Ranking nanobody variants against a stress-response A/B barrel protein

The target is a stress-response A/B barrel domain-containing protein from Gammaproteobacteria.

Target sequence: MIRHILLIAFKPDTKPARIDAVRTAFLAIPHQVSGVTAVEWGENDSPEGRDDGFTHTVLMTFADEAARQRYLPHPDHDALKAIFRPVLARIIVLDYTLQAGDAVTV

Starting nanobody, numbered sequentially rather than by an antibody scheme: EVQVVESGGGLVQPGGSLRLSCAASGFPSGIGPLLYGWYRQAPGNQHERVAIIYDDGDTDYPDSVKGRFTISRDNAKNTGYLQMNSLKSEDTAVYYCATLIALSSSKAGLYWGQGTQVTVSS

A model of the two together, with the target as the first chain:
């Protein structure tokens, strides 16, 4: 299971409708790409002042490496990038493979 | 089932014009595309963004077509349009329409048409 994490800062004065299109395009991915098992969209509400100006986050989950390999060249990923990149100011992308014992649920 | 159908492609001489249509259907009444996107692809290449129009009327174009191509939409018909003027041989490609549709609060999809050929040649 692979986690794909995006921290997003949009360009100044990006209209809400453009942000909503980006959100909707990300949330469409699990319905269109086999093995993408979850997508989460979040607006940053951290009170700590340590966000470096990032305003939004996306957490995507791949079932395995094969799912990530299908996603990267997928036409829906290309269309997502075309919607996203014109309004993107900054992004950080971090991936990790979840290992046995690296998660606790209470 | 959601369907997206392009039309209006064809053969045109350099400097000519074409108008492409993108008809979206197969979704419940009161739901419609959040955006229409036009993309083009020559054989062996990636899809290149050509134009996007959002539900608030905002548009986005790459420099390669800006000033020559105009995207519009008719929400009553669930149809997007691409007016292509001053066509050049490098505009030759298959043109695809994509629509982004939110079917429910938890279900959305990006839907592609089959493509329409545009050929610019003397």
């Amino acid at each position: 299971m692979i986690r794909h994490i995006l921290l997003i800062a949009f360009k100044p004065d990006t209209k809400p409708a453009r942000i909503d299109a980006v959100r909707t395009a990300f949330l469409a991915i699990p319905h269109q790409v086999s093995g993408v098992t979850a997508v989460e969209w979040g607006e940053n509400d951290s009170p700590e002042g340590r966000d470096d100006g990032f305003t939004h986050t996306v957490l995507m989950t791949f079932a395995d490496e094969a799912a990530r390999q299908r996603y990267l060249p997928h036409p829906d990923h290309d269309a997502l990038k075309a919607i996203f990149r014109p309004v993107l100011a900054r992004i950080i992308v971090l991936d990790y493979t979840l290992q046995a014992g690296d998660a606790v649920t209470v | 089932e959601v369907q997206v159908v392009e039309s209006g492609g064809g053969l045109v001489q350099p400097g000519g014009s074409l108008r492409l249509s993108c008809a979206a259907s197969g979704f419940p009444s009161g739901i419609g595309p959040l955006l229409y996107g036009w993309y083009r692809q020559a054989p062996g290449n990636q899809h290149e963004r050509v134009a996007i129009i959002y539900d608030d009327g905002d548009t986005d174009y790459p420099d390669s077509v800006k000033g020559r191509f105009t995207i519009s939409r008719d929400n009553a018909k669930n149809t997007g349009y691409l007016q292509m003027n001053s066509l050049k041989s490098e505009d030759t490609a298959v043109y695809y329409c994509a629509t982004l549709i939110a079917l429910s609060s938890s279900k959305a999809g990006l839907y592609w048409g089959q493509g329409t050929q545009v050929t610019v040649s003397s």

All structures and outcomes here are computed predictions, with no binding measurements behind them.

The binder's Ala102, in CDR3, only grazes target Thr24. What happens when Ala102 is mutated to Arg?

The variant scores above the start and becomes the reference, the design to beat. Arg102 forms a salt bridge with target Asp20 and a hydrogen bond to Thr24, which probably outweigh the like charge of target Arg23 nearby.

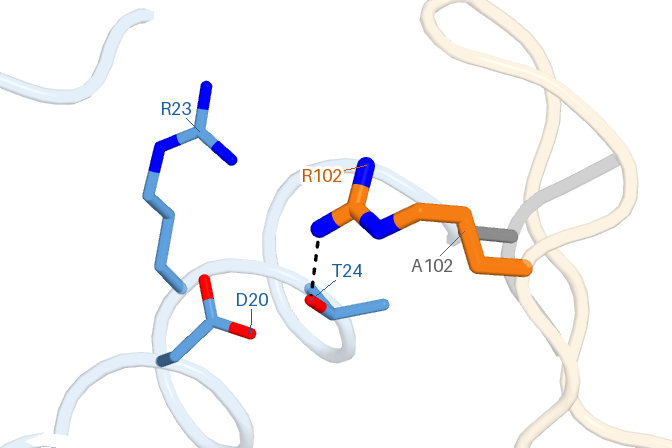
Ala102 (gray) to Arg (orange), with target Asp20, Arg23 and Thr24 in blue. Here and below, any dashes link polar atoms that lie close in one sampled model; the discussion ignores those that don't recur across predictions.

The next round pairs Gly32 to Ile in CDR1 with Leu110 to Arg in CDR3. Gly32 has no lasting target contact, while Leu110 rests against target Asp76 and Ala79 and makes a backbone hydrogen bond to target Gln32. How does the pair fare?

It comes out ahead in the prediction, and both mutations are kept. Ile32 also lacks a stable contact, and Arg110 retains the packing without the hydrogen bond. Binder Asp56 gains a salt bridge to target Arg18 as some other contacts lapse. Neither mutation can be credited alone.

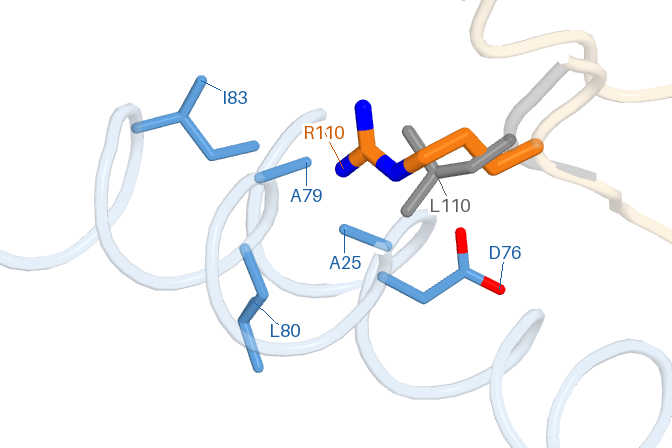
Leu110 to Arg, with target Ala25, Asp76, Ala79, Leu80 and Ile83.

In CDR2, Ile52 lies against target Ala82 and Ile83. Does changing Ile52 to Leu matter?

The variant scores about level with the reference, so Ile stays. Leu52 still touches Ala82, but both it and binder Leu35 lose Ile83, apparently at little cost.

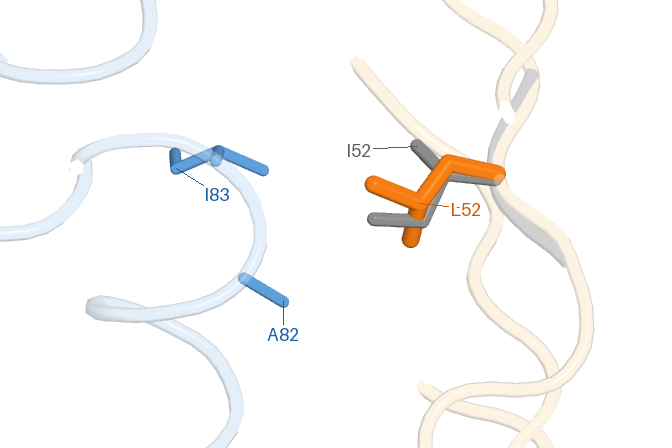
Ile52 to Leu, beside target Ala82 and Ile83.

Ala108 in CDR3 brushes target Thr24, Ala28 and His31. What follows from Ala108 to Phe?

This design falls far behind in the prediction and is dropped. The nanobody docks differently, with Phe108 against target Ala21 and Ile83, suggesting that the original arrangement does not readily accommodate the ring.

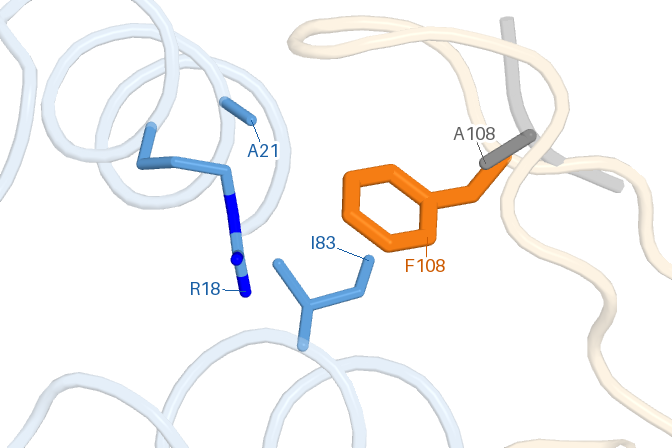
Ala108 to Phe, with the old binder laid onto the new pose, near target Arg18, Ala21 and Ile83.

Leu100, also in CDR3, sits against Thr24 and Ala25 on a target helix. How does Leu100 to Phe compare?

It scores far below the reference, and Leu remains. The variant cannot be placed reliably on the target, so its contacts are unknown. A rigid ring may fit poorly so close to the helix.

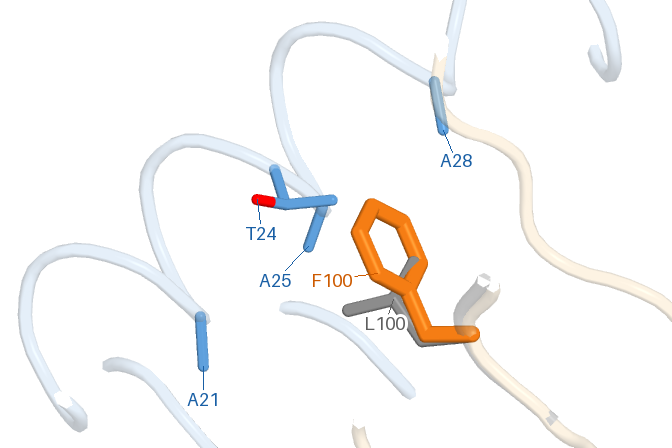
Leu100 to Phe, laid onto the earlier design's pose, with target Ala21, Thr24, Ala25 and Ala28.

The ring of Tyr54 in CDR2 meets target Arg18, Ala21 and Ile83. What does Tyr54 to Leu do?

The prediction puts it far behind, and it is discarded. Leu54 touches target Ala17 and Arg18 but loses Ala21 and Ile83, while binder Ile52 loses target Ala82. The smaller side chain seems unable to span both target helices.

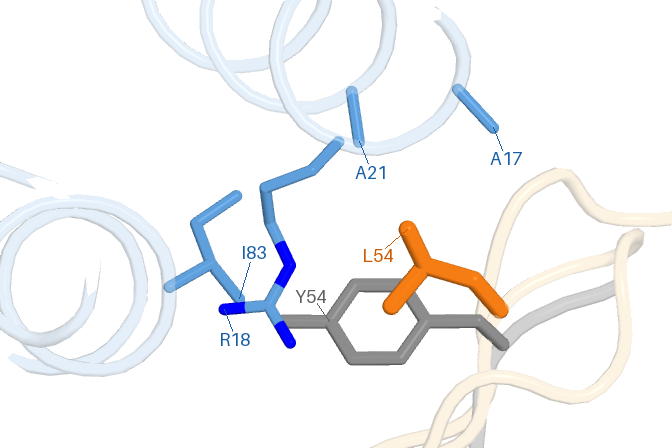
Tyr54 to Leu, with target Ala17, Arg18, Ala21 and Ile83.

Gly30 in CDR1 makes no persistent contact with the target. What about Gly30 to Ser?

The round is roughly a tie, and the reference stands. Ser30 finds no regular partner either, which likely explains the result, although binder Arg110 trades packing for a salt bridge at target Asp76.

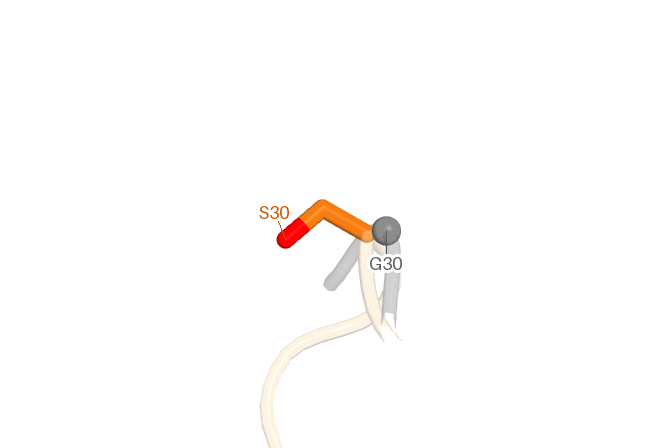
Gly30 to Ser, with no target residue close enough to draw.

Leu34 in CDR1 leans on target Thr24. Where does Leu34 to Gln rank?

It scores about the same as the reference and is not adopted. Gln34 keeps the packing and adds a hydrogen bond to Thr24, which may only repay the cost of taking its amide out of water.

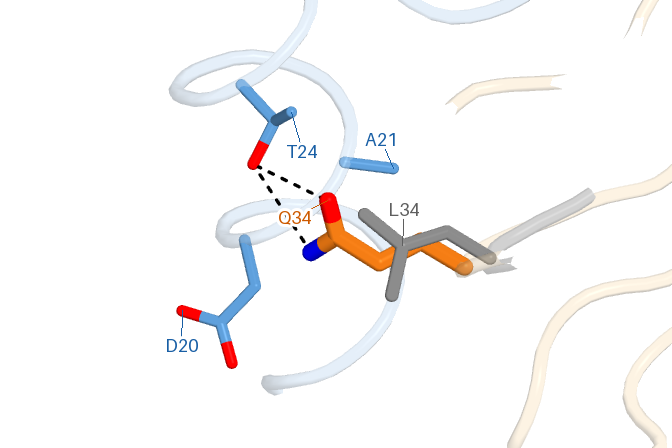
Leu34 to Gln, near target Asp20, Ala21 and Thr24.

In this round's reference model, Asp56 in CDR2 forms salt bridges with target Lys15 and Arg18. What is the effect of Asp56 to Thr?

Neither design comes out clearly ahead, so Asp stays. Thr56 merely skims target Ala17. Target Arg18 also loses its bridge to binder Asp58 but gains a hydrogen bond with binder Tyr54. These charge pairs may contribute little overall.

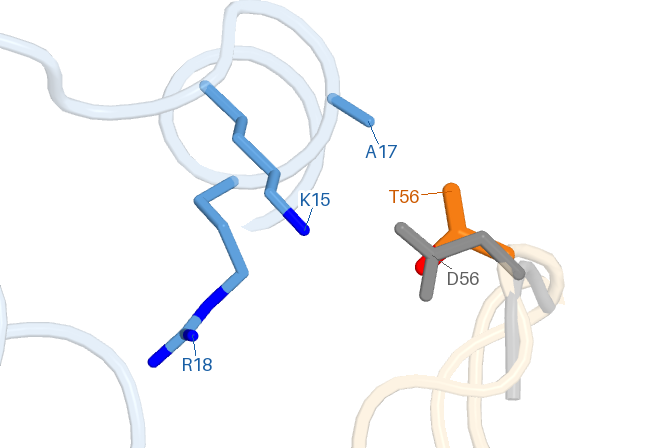
Asp56 to Thr, with target Lys15, Ala17 and Arg18.

Back at the CDR2 position that touches target Arg18, Ala21 and Ile83, how does Tyr54 to Phe fare?

It draws about level in the prediction, leaving the reference unchanged. Phe54 preserves the same packing. Taken with the Leu result, this suggests that the aromatic ring matters and the hydroxyl is dispensable.

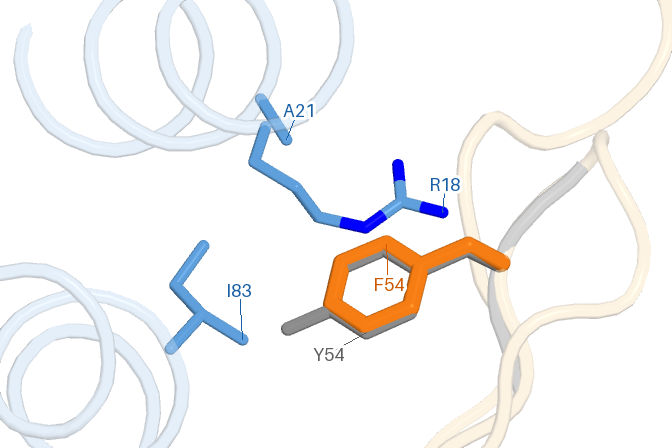
Tyr54 to Phe, with target Arg18, Ala21 and Ile83.

Asp60 in CDR2 makes only glancing contact with target Ala82 and Pro86. What comes of Asp60 to Trp?

The variant scores far below the reference and is set aside. No dependable docking emerges, so contacts cannot explain the drop. Either the added bulk or the lost charge could be responsible.

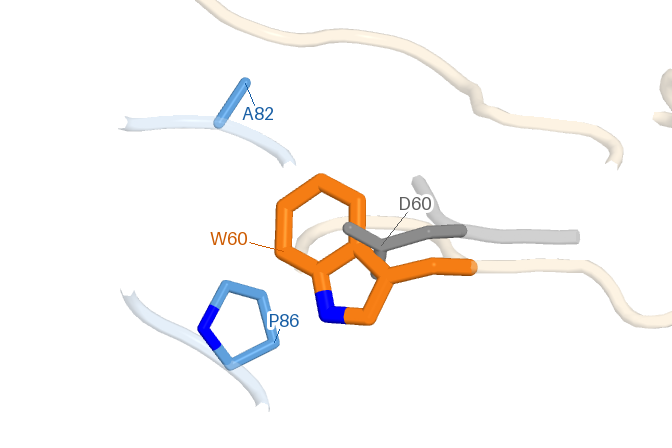
Asp60 to Trp, beside target Ala82 and Pro86.

Arg102 in CDR3 pairs with target Asp20 and hydrogen-bonds to Thr24, close to the target's positive Arg23. How does Arg102 to His compare?

His comes out behind in the prediction, so Arg is retained. His102 only brushes Arg23 and Thr24, and extra packing by binder Leu100 and Ala108 does not compensate. Like Ala, it probably lacks the reach and charge to engage Asp20.

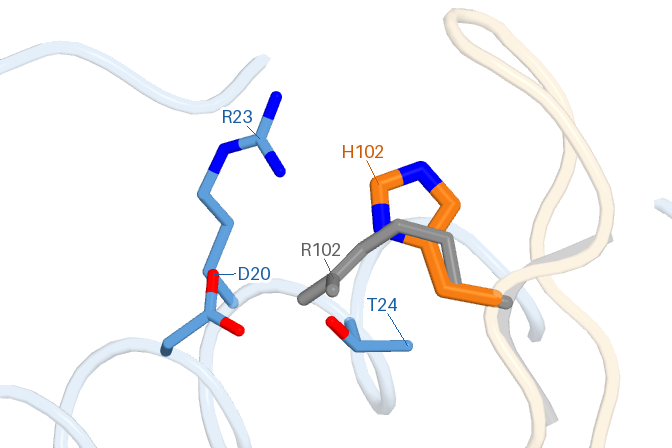
Arg102 to His, with target Asp20, Arg23 and Thr24.

Tyr111 in CDR3 lightly touches target Gln32. What happens with Tyr111 to Ala?

The ranking hardly moves, and Tyr stays. Ala111 has no consistent target contact, while other CDR3 residues gain some contacts and lose others. The ring appears to add little to the interface.

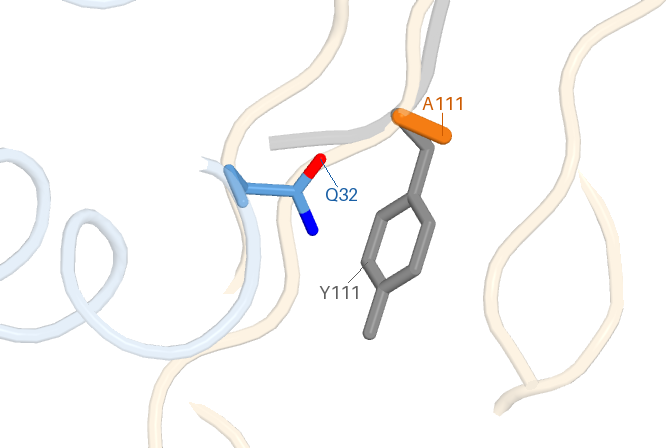
Tyr111 to Ala, near target Gln32.

Gly109 in CDR3 just reaches target Ala28 and Gln32. Where does Gly109 to Met land?

It scores above the reference and is carried forward. Met109 lies against target His31 and Gln32, binder Lys107 also meets His31, and binder Arg110 gains a backbone hydrogen bond to Gln32. The flexible side chain plausibly covers surface that Gly leaves bare.

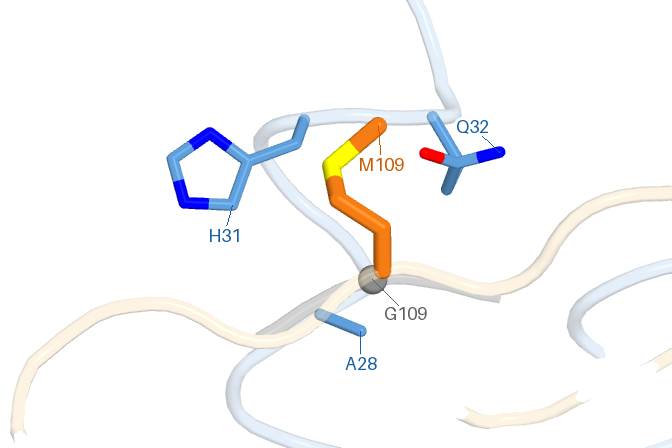
Gly109 to Met, with target Ala28, His31 and Gln32.

Next door, Arg110 now has that backbone bond, a salt bridge with target Asp76 and contact with target Ala79. What does Arg110 to Phe bring?

Phe comes out ahead in the prediction and joins the reference. The backbone bond survives, and the ring nestles among target Ala25, Ala28, Asp76, Ala79 and Ile83. Filling this mostly nonpolar groove between the helices, more fully than Leu or Arg does, seems worth more than the salt bridge.

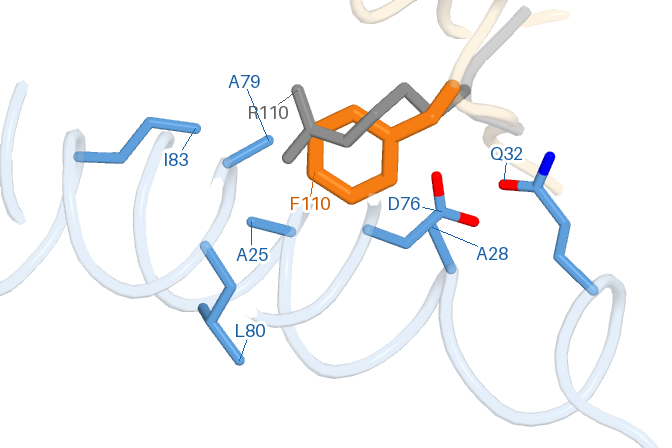
Arg110 to Phe, with target Ala25, Ala28, Gln32, Asp76, Ala79, Leu80 and Ile83.

Ala108 in CDR3 still only skims target Thr24, Ala28 and His31. How does Ala108 to Tyr do?

It scores below the reference and is dropped. Tyr108 presses against target Thr24, Leu27 and Ala28, but binder Arg102 loses its hydrogen bond to Thr24. As with Phe here, a large ring seems to disturb existing contacts.

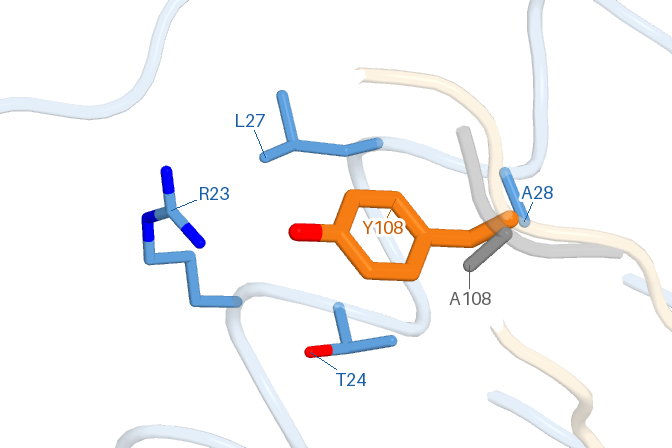
Ala108 to Tyr, with target Arg23, Thr24, Leu27 and Ala28.

In the current reference, Asp56 in CDR2 has only faint contact with target Lys15 and Ala17. Does Asp56 to Gln make a difference?

The two designs score about alike, and Asp remains. Gln56 settles against Ala17, and binder Tyr54 and Asp58 add contacts with target Arg18. As with Thr, the position looks tolerant.

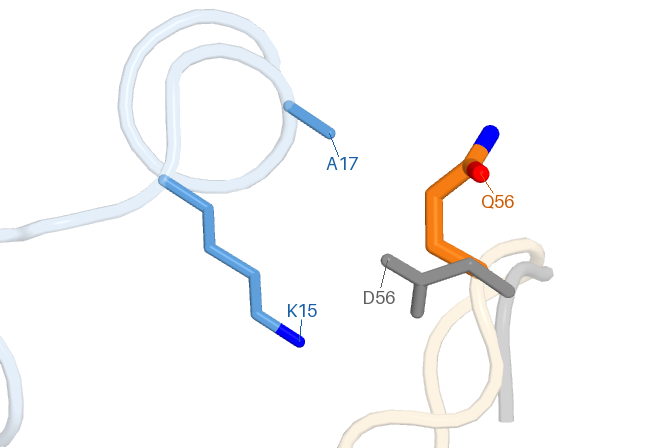
Asp56 to Gln, beside target Lys15 and Ala17.

Asp58 in CDR2 rests on target Lys15 and forms salt bridges with it and target Arg18. What results from Asp58 to Tyr?

The prediction is about even, so the reference holds. Tyr58 lies against Arg18, which loses its bridge to binder Asp60 but gains one with binder Asp56. The loop's acidic residues may be able to cover for one another.

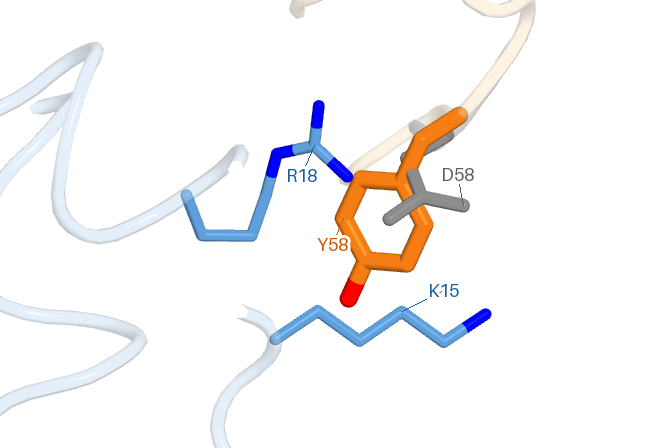
Asp58 to Tyr, with target Lys15 and Arg18.

The best design overall carries Gly32 to Ile, Ala102 to Arg, Gly109 to Met and Leu110 to Phe. It scores far above the start, and its interface is predicted with confidence.

Its sequence: EVQVVESGGGLVQPGGSLRLSCAASGFPSGIIPLLYGWYRQAPGNQHERVAIIYDDGDTDYPDSVKGRFTISRDNAKNTGYLQMNSLKSEDTAVYYCATLIRLSSSKAMFYWGQGTQVTVSS

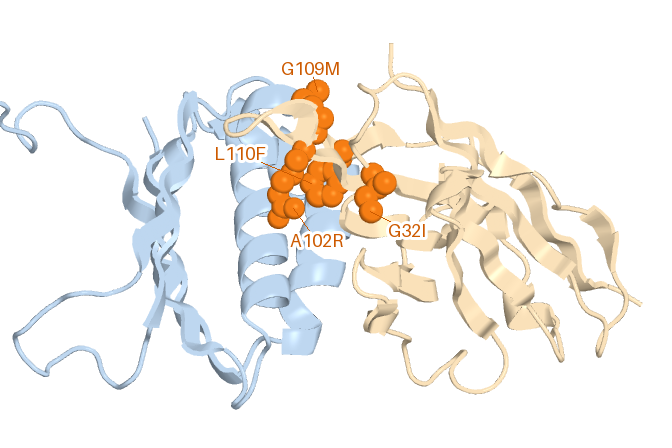
The final complex, with the target pale blue, the binder pale orange and side chains that differ from the start as orange spheres.

The predictions favor a binder that covers the largely nonpolar face of two target helices, around Ala21, Ala25 and Ala28 on one and Ala79, Ala82 and Ile83 on the other. Aromatic rings suit binder positions 54 and 110, Leu suits 100, and Met109 extends the coverage to target His31 and Gln32. At 102, a long, positive Arg reaches target Asp20. The binder's Leu35 and framework Tyr39, His47, Arg49 and Trp112 line the second helix, though no round tests them.

Single changes to the charges at binder positions 56 and 58 matter little. What the predictions disfavor is losing the ring at 54, giving up Arg102, or placing large aromatic side chains at 60, 100 or 108.